The surface covered by this 79-residue minibinder was a patch of strands and loops on the gamma subunit of rhodocetin, a snaclec from the pit viper Calloselasma rhodostoma. It offered a mixture of aromatic, aliphatic and charged side chains.

The target sequence: FNCLPGWSAYDQHCYQAFNEPKTWDEAERFCTEQAKRGHLVSIGSDGEADFVAQLVTNNIKRPELYVWIGLRDRRKEQQCSSEWSMSASIIYVNWNTGESQMCQGLARWTGFRKWDYSDCQAKNPFVCKFPSEC

The starting binder: GNYAPLTNEQLEAISKAFKKYLLRLVEVEEDMITVEAEKTKEGKKQERKFKKFLKKKFPNVDFKRNKDGNLDVRFKKQQ

In silico complex, binder last:
Amino acid sequence: FNCLPGWSAYDQHCYQAFNEPKTWDEAERFCTEQAKRGHLVSIGSDGEADFVAQLVTNNIKRPELYVWIGLRDRRKEQQCSSEWSMSASIIYVNWNTGESQMCQGLARWTGFRKWDYSDCQAKNPFVCKFPSEC
Amino acid sequence: GNYAPLTNEQLEAISKAFKKYLLRLVEVEEDMITVEAEKTKEGKKQERKFKKFLKKKFPNVDFKRNKDGNLDVRFKKQQ
């Protein structure tokens, strides 16, 4: 399978960690601009989590507490032409606050293996993911 | 200098603390975290609670007000 130069392959997808800190929305937009079907990384298995943690550890040189991810609880296993359905996982909340949303990132103190929430307006490094082409 | 890089234990405690006392994370460096409390009497009260919590858990914590009025959190090297 093929990934663009500079991207790392795992399970028919391509990943890259980016050091330039961005807000969650800026990072998501950046990922969509890097490749067809690009998004902030979704993580749907322990194996993928380990791969992403290693990718971040090896490539992020920034001290920030979080590395942005894009959560999707709905993971579709598809062939080379598959499309990723990506969005931040929305935990159902029936509060009427309406204020800044909480976004999720990989927490540095967990070795980037566990997720934690942070202000979506905070600027953090991030990981993009897109399906590899056949 | 006189400050150590932040440890994972310190990072976890600081993260829990600034969320618990409703401070905003402003900046992170290898040896420093900067947080902002709301500029109100309630925000100042929450900042005091934040400082007390961290000082109790880590006696070597050092707090300094920076030029923007935000709180810099560092940890002195252990002797």

Nothing here was measured: the structures were predicted, and every statement about binding was inferred from them.

At the outset, the binder's first helix laid Asn8, Leu11, Glu12 and Ser15 against target Trp109, while its Lys19 reached the target's strands. The binder's own strands gathered Leu25, Val28 and Ile33 around target Leu65. Each mutant was compared with the best design up to that point, which I'll call the parent sequence.

My reading of the prediction was that the first mutant, N8M with K19A, weakened binding. Binder Asn8 had rested on target Trp109, while binder Lys19 had formed a salt bridge with target Asp116 and hydrogen bonds to target Tyr66 and the Tyr117 backbone. The mutant could not be placed reliably. An alanine side chain makes none of those bonds, so I suspected K19A, though the mutations were not separated.

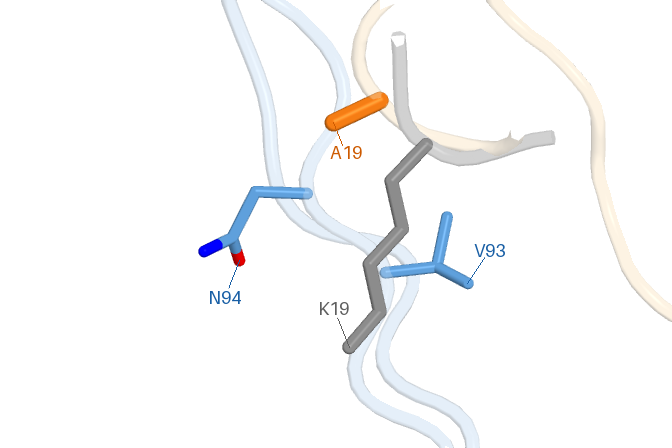
K19A near target Val93 and Asn94, with the old binder laid onto the new pose, the old side chain gray, the new one orange and target residues blue. Throughout, dashed lines are the polar contacts of just the one model drawn; a bond that most other predictions lack is treated as absent in the text.

The predicted effect of L11M, S15A and R24K on binding was strongly positive, and this mutant became the parent sequence. Binder Met11 sat against target Leu65, Arg108 and Trp109, as leucine had. Ala15 gave up serine's hydrogen bond to target Tyr66 but stayed on Trp109, and Lys24, in the first strand, lost arginine's salt bridge to target Asp119. Perhaps flexible methionine and small, helix-favoring alanine fitted the tryptophan better, but no single mutation could take the credit.

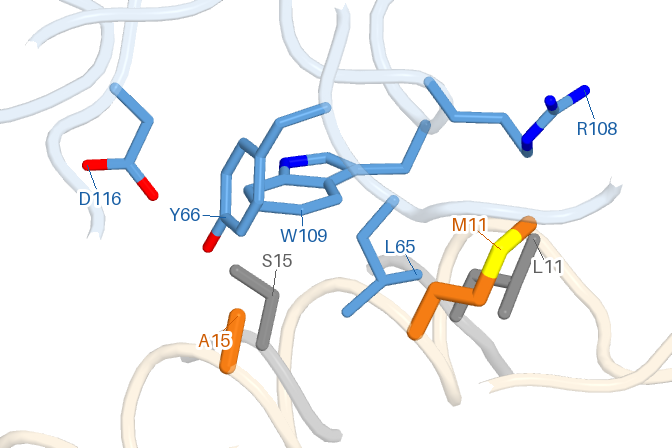
L11M and S15A with target Leu65, Tyr66, Arg108, Trp109 and Asp116.

A note on K19L with E30W: the pair sharply weakened predicted affinity. Binder Glu30, in a loop, had only grazed target Pro63, whereas binder Lys19 had held a polar network. No dependable complex emerged. Leucine can imitate lysine's hydrocarbon stem but not its charged tip, which seemed the likelier problem, although the bulky tryptophan may have contributed.

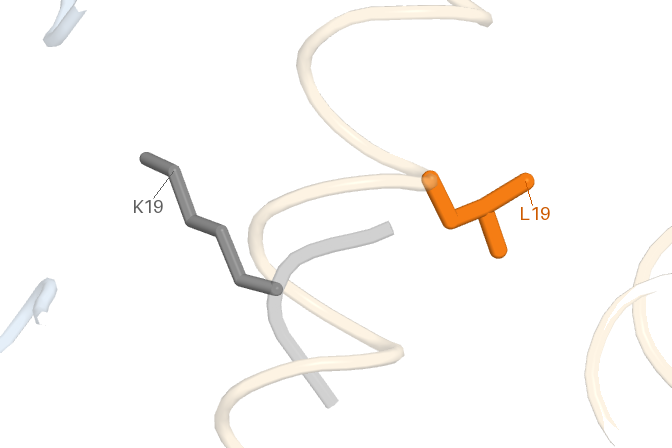
K19L, with the old binder laid onto the new pose and no target residue close enough to draw.

Versus the parent sequence, E12I was predicted to bind far worse. Binder Glu12 had lain against target Trp109, and this mutation alone left the binder without a convincing position. Being beside an aromatic ring apparently did not make this a site for a greasy side chain.

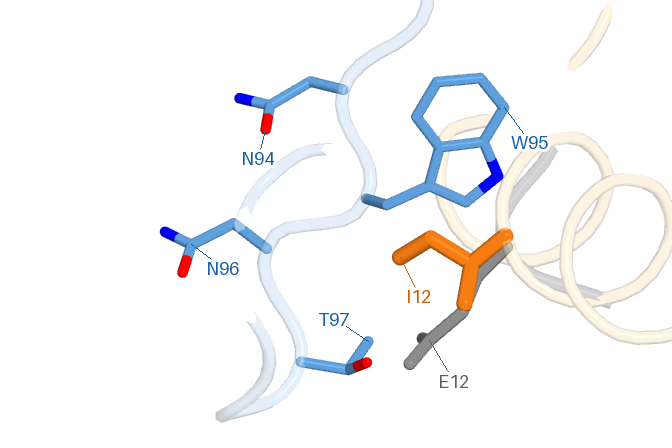
E12I with target Asn94, Trp95, Asn96 and Thr97, the old binder overlaid on the new pose.

In comparison to the parent sequence, the binder carrying L22K and F63M showed a gain in predicted affinity, and both mutations were kept. Neither binder position, 22 in a loop or 63 in the third strand, touched the target consistently before or after. The contacts did not explain the gain; an effect on the binder's own fold was one possibility.

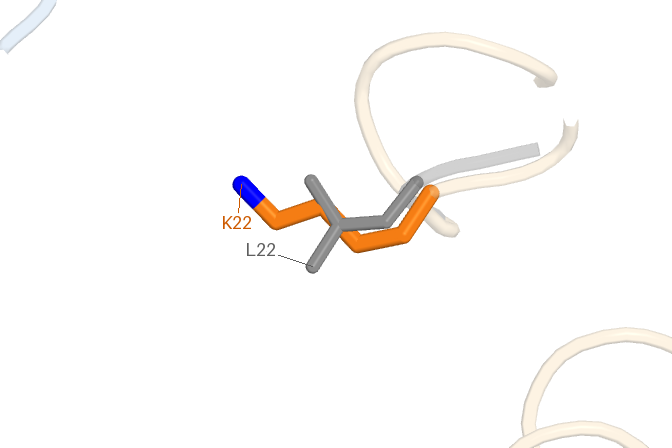
L22K, with no target residue close enough to draw.

The bottom line on N8I, K19V and I33L was much poorer predicted binding. Binder Asn8 had met target Trp109, Ile33 had met target Leu65, and Lys19 had paired with target Asp116. Afterwards, the docking was too uncertain to read. Losing the lysine's charge was again plausible as a cause, but was again tangled with other changes.

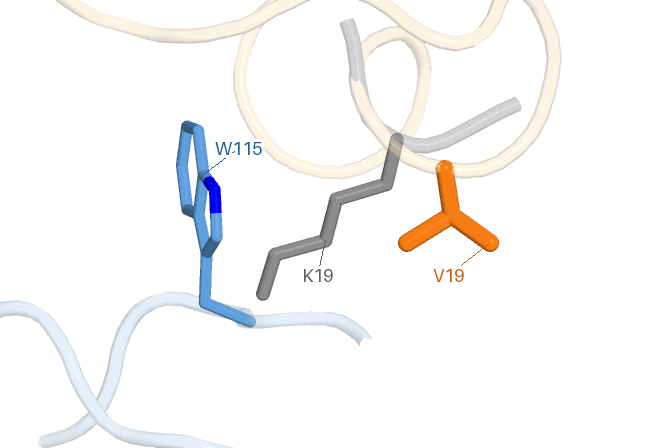
K19V near target Trp115, the old binder overlaid on the new pose.

My estimate from the model was that E29Y weakened binding. In the binder's first strand, glutamate and tyrosine alike only brushed target Pro63. The backbone of binder Leu23 even gained a hydrogen bond to target Gln101, so the contacts left the loss unexplained.

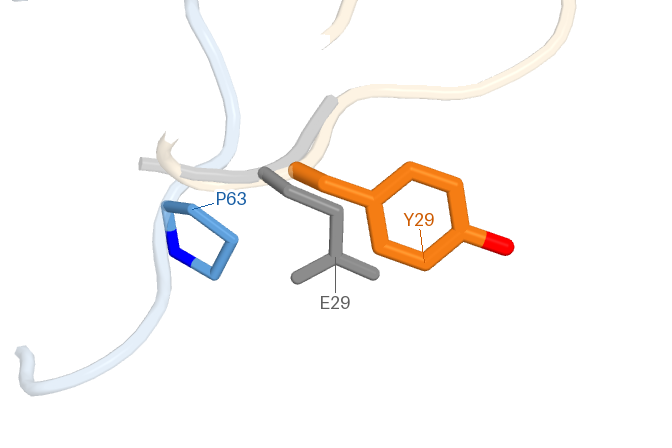
E29Y beside target Pro63.

The computed effect of A15S with V28T was roughly neutral, and the parent sequence stayed. Binder Ser15 leaned on target Trp109 as alanine had, without recovering its earlier hydrogen bond. Binder Thr28 kept valine's contacts with target Pro63, Glu64 and Leu65. Both replacements were close in size to the originals, which probably made them tolerable.

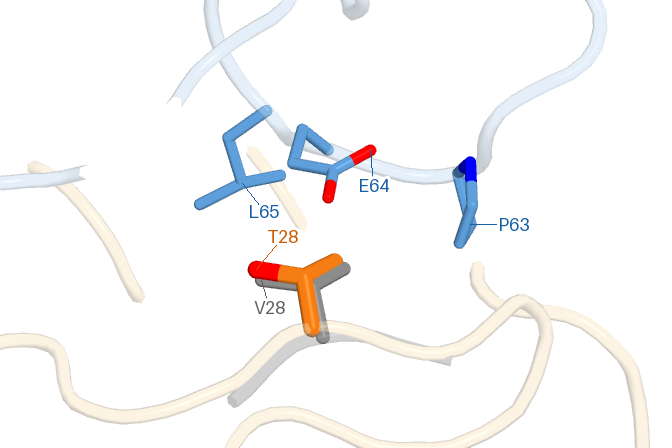
V28T against target Pro63, Glu64 and Leu65.

As for E12Y with V28L, the pair greatly lowered expected affinity. Binder Glu12 had touched target Trp109 and Val28 the target loop around Leu65, but the mutant had no trustworthy placement. Leucine might have crowded that loop, although E12I had already suggested that replacing the glutamate could be enough.

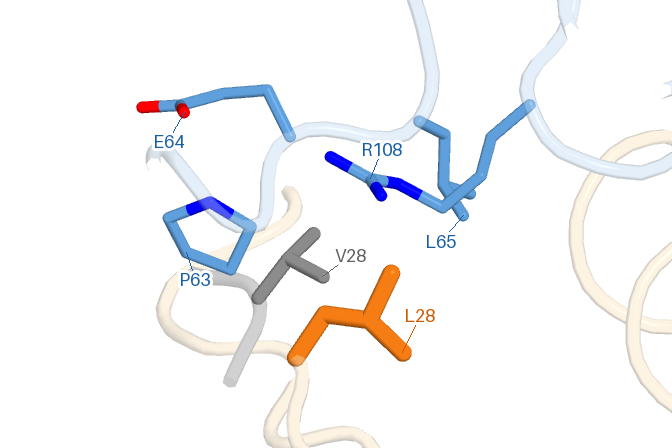
V28L with target Pro63, Glu64, Leu65 and Arg108.

Against the parent sequence, the mutant with M11E, A15S and Q78K was modelled as binding far worse. Binder Met11 had nestled among target Leu65, Arg108 and Trp109, with Ala15 alongside, while the binder's loop residue Gln78 had no lasting contact. No clear binding mode remained. Since Ser15 had been tolerated earlier, I suspected the cost of burying a charge at position 11, even near an arginine.

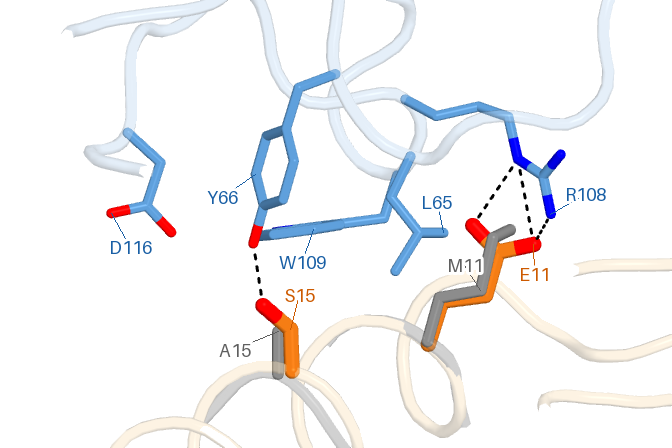
M11E and A15S with target Leu65, Tyr66, Arg108, Trp109 and Asp116.

Compared with the parent sequence, the binder carrying K24H showed a loss of predicted affinity. Binder Lys24 had made glancing contact with target Asp119, and histidine made no consistent contact at all. Being shorter and mostly uncharged, it may have forfeited a weak attraction to that aspartate.

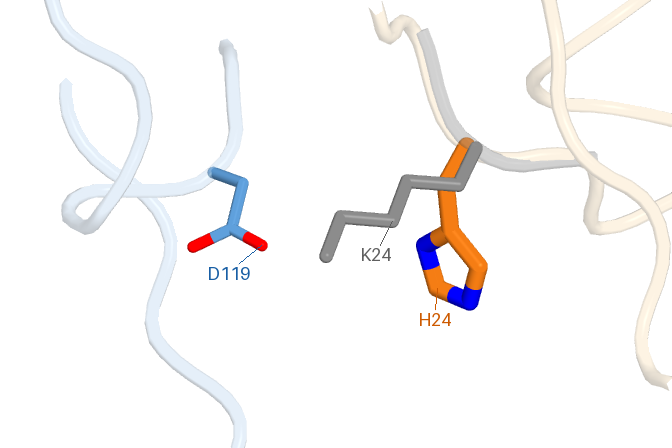
K24H near target Asp119.

The verdict on E12F was far poorer computed binding. Where binder Glu12 had rested on target Trp109, phenylalanine might in principle have stacked, yet no credible complex formed. With aliphatic and aromatic replacements faring alike, the glutamate's charge or polarity seemed to matter, though its contacts did not show why.

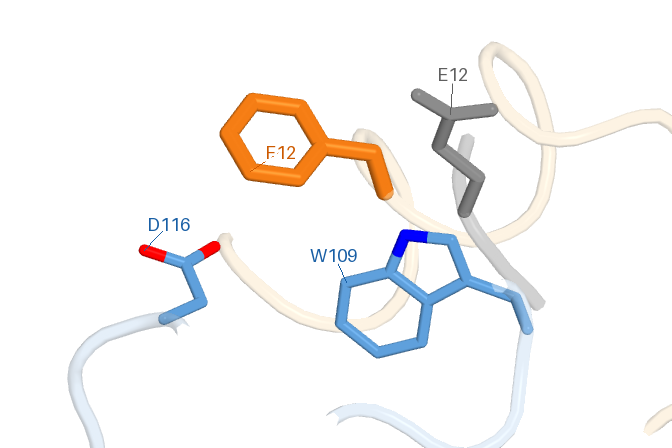
E12F with target Trp109 and Asp116.

My reading of the model was that F18Y strengthened binding, and it joined the parent sequence. In the binder's first helix, Phe18 had only skimmed target Leu65 and Tyr66. Tyrosine kept the ring, added a hydroxyl and formed a hydrogen bond to target Tyr66. Because this mutation came alone, that bond was a reasonable explanation for the gain.

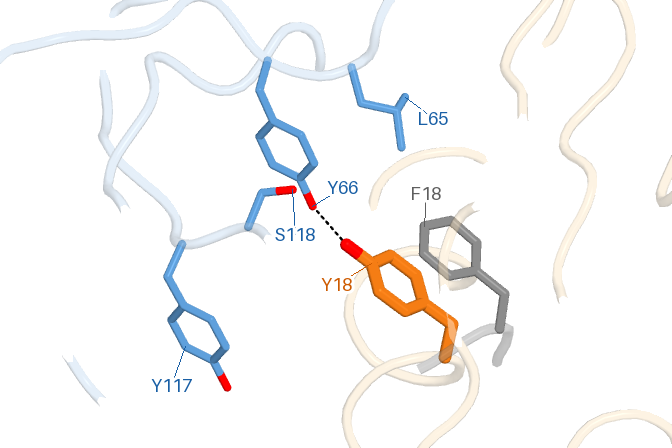
F18Y with target Leu65, Tyr66, Tyr117 and Ser118.

The predicted effect of N8D, M11Q and Y18R was negative. Binder Asp8 stayed on target Trp109, and Gln11 kept target Leu65 and Trp109 but lost Arg108. Binder Arg18 traded the hydrogen bond to target Tyr66 for a salt bridge to target Glu99, and binder Lys19 also lost its bond to that tyrosine. New contacts, from binder Lys24 to target Gly98 and binder Glu38 to target Thr97, apparently did not compensate.

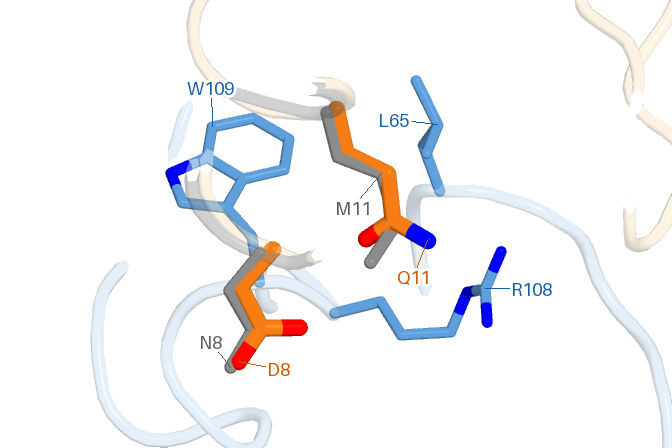
M11Q and N8D with target Leu65, Arg108 and Trp109.

A note on E38F: it left predicted affinity about as it was, and was not kept. This binder loop residue shifted from target Trp95 to Thr97, while binder Lys19 exchanged its packing against target Tyr117 for Trp95. The trades seemed to balance.

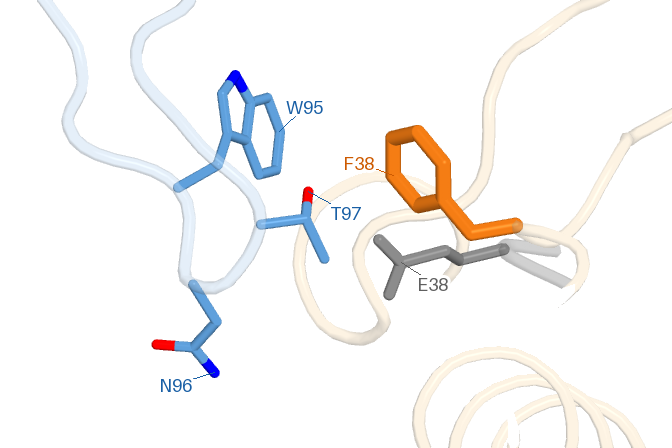
E38F with target Trp95, Asn96 and Thr97.

Versus the parent sequence, E38K was expected to bind about equally well, and the glutamate stayed. Binder Lys38 lay against target Asn96 instead of Trp95. That reversing the charge mattered so little suggested a permissive position at the edge of the interface.

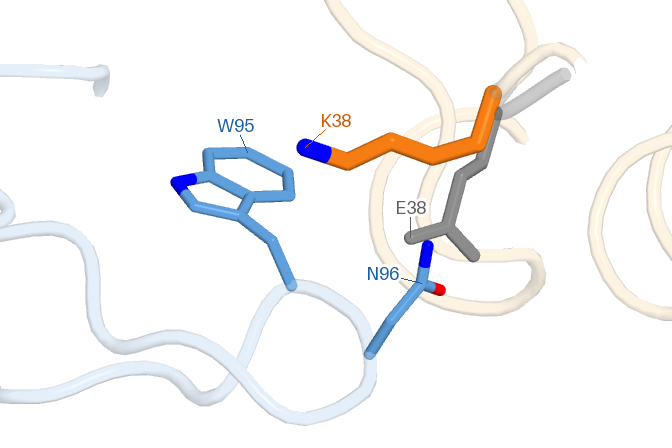
E38K with target Trp95 and Asn96.

In comparison to the parent sequence, the binder carrying N8W, E12M and E38V showed a large loss of predicted affinity. Binder Asn8 and Glu12 had both touched target Trp109, and Glu38 had touched target Trp95; the mutant could not be positioned with any assurance. Given the tolerance at position 38, suspicion fell on losing Glu12, perhaps compounded by bulk at position 8.

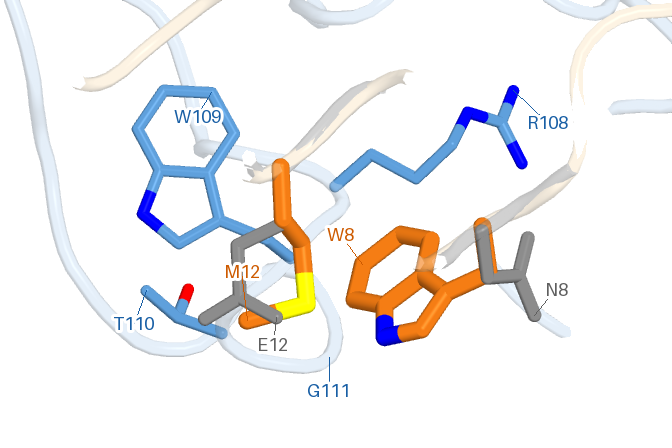
N8W and E12M with target Arg108, Trp109, Thr110 and Gly111, the old binder overlaid on the new pose.

The best design overall carried L11M, S15A, F18Y, L22K, R24K and F63M. It was predicted to bind far better than the starting binder, with moderate confidence in the modelled interface.

Its sequence: GNYAPLTNEQMEAIAKAYKKYKLKLVEVEEDMITVEAEKTKEGKKQERKFKKFLKKKFPNVDMKRNKDGNLDVRFKKQQ

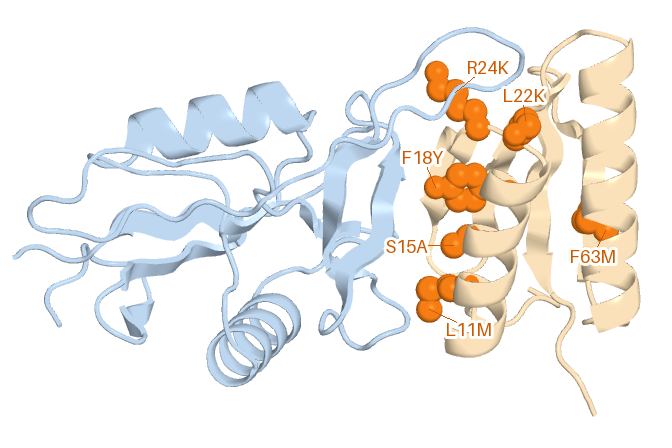
The whole final complex, with the target pale blue, the binder pale orange and side chains that differ from the start as orange spheres.

So what did this target want? Around target Leu65 and Trp109, the predictions favored a nonpolar side chain such as methionine at binder position 11, a small one at 15, and glutamate at 12. Binder Leu25, Val28 and Ile33 completed the cover of target Leu65, with threonine apparently acceptable at 28. On the polar side, they favored binder Tyr18 bonding to target Tyr66, and binder Lys19 linking target Tyr66, Asp116 and Tyr117. They preferred lysine to histidine at binder position 24 and left room to vary 38, while binder Asn8 was never changed alone, so its needs remained uncertain.

The predictions most clearly disfavored hydrophobic replacements for binder Glu12, and also went against tyrosine at 29. On the evidence of combined mutations, they favored designs that avoided both a charge at position 11 and the loss of the charged tip of Lys19.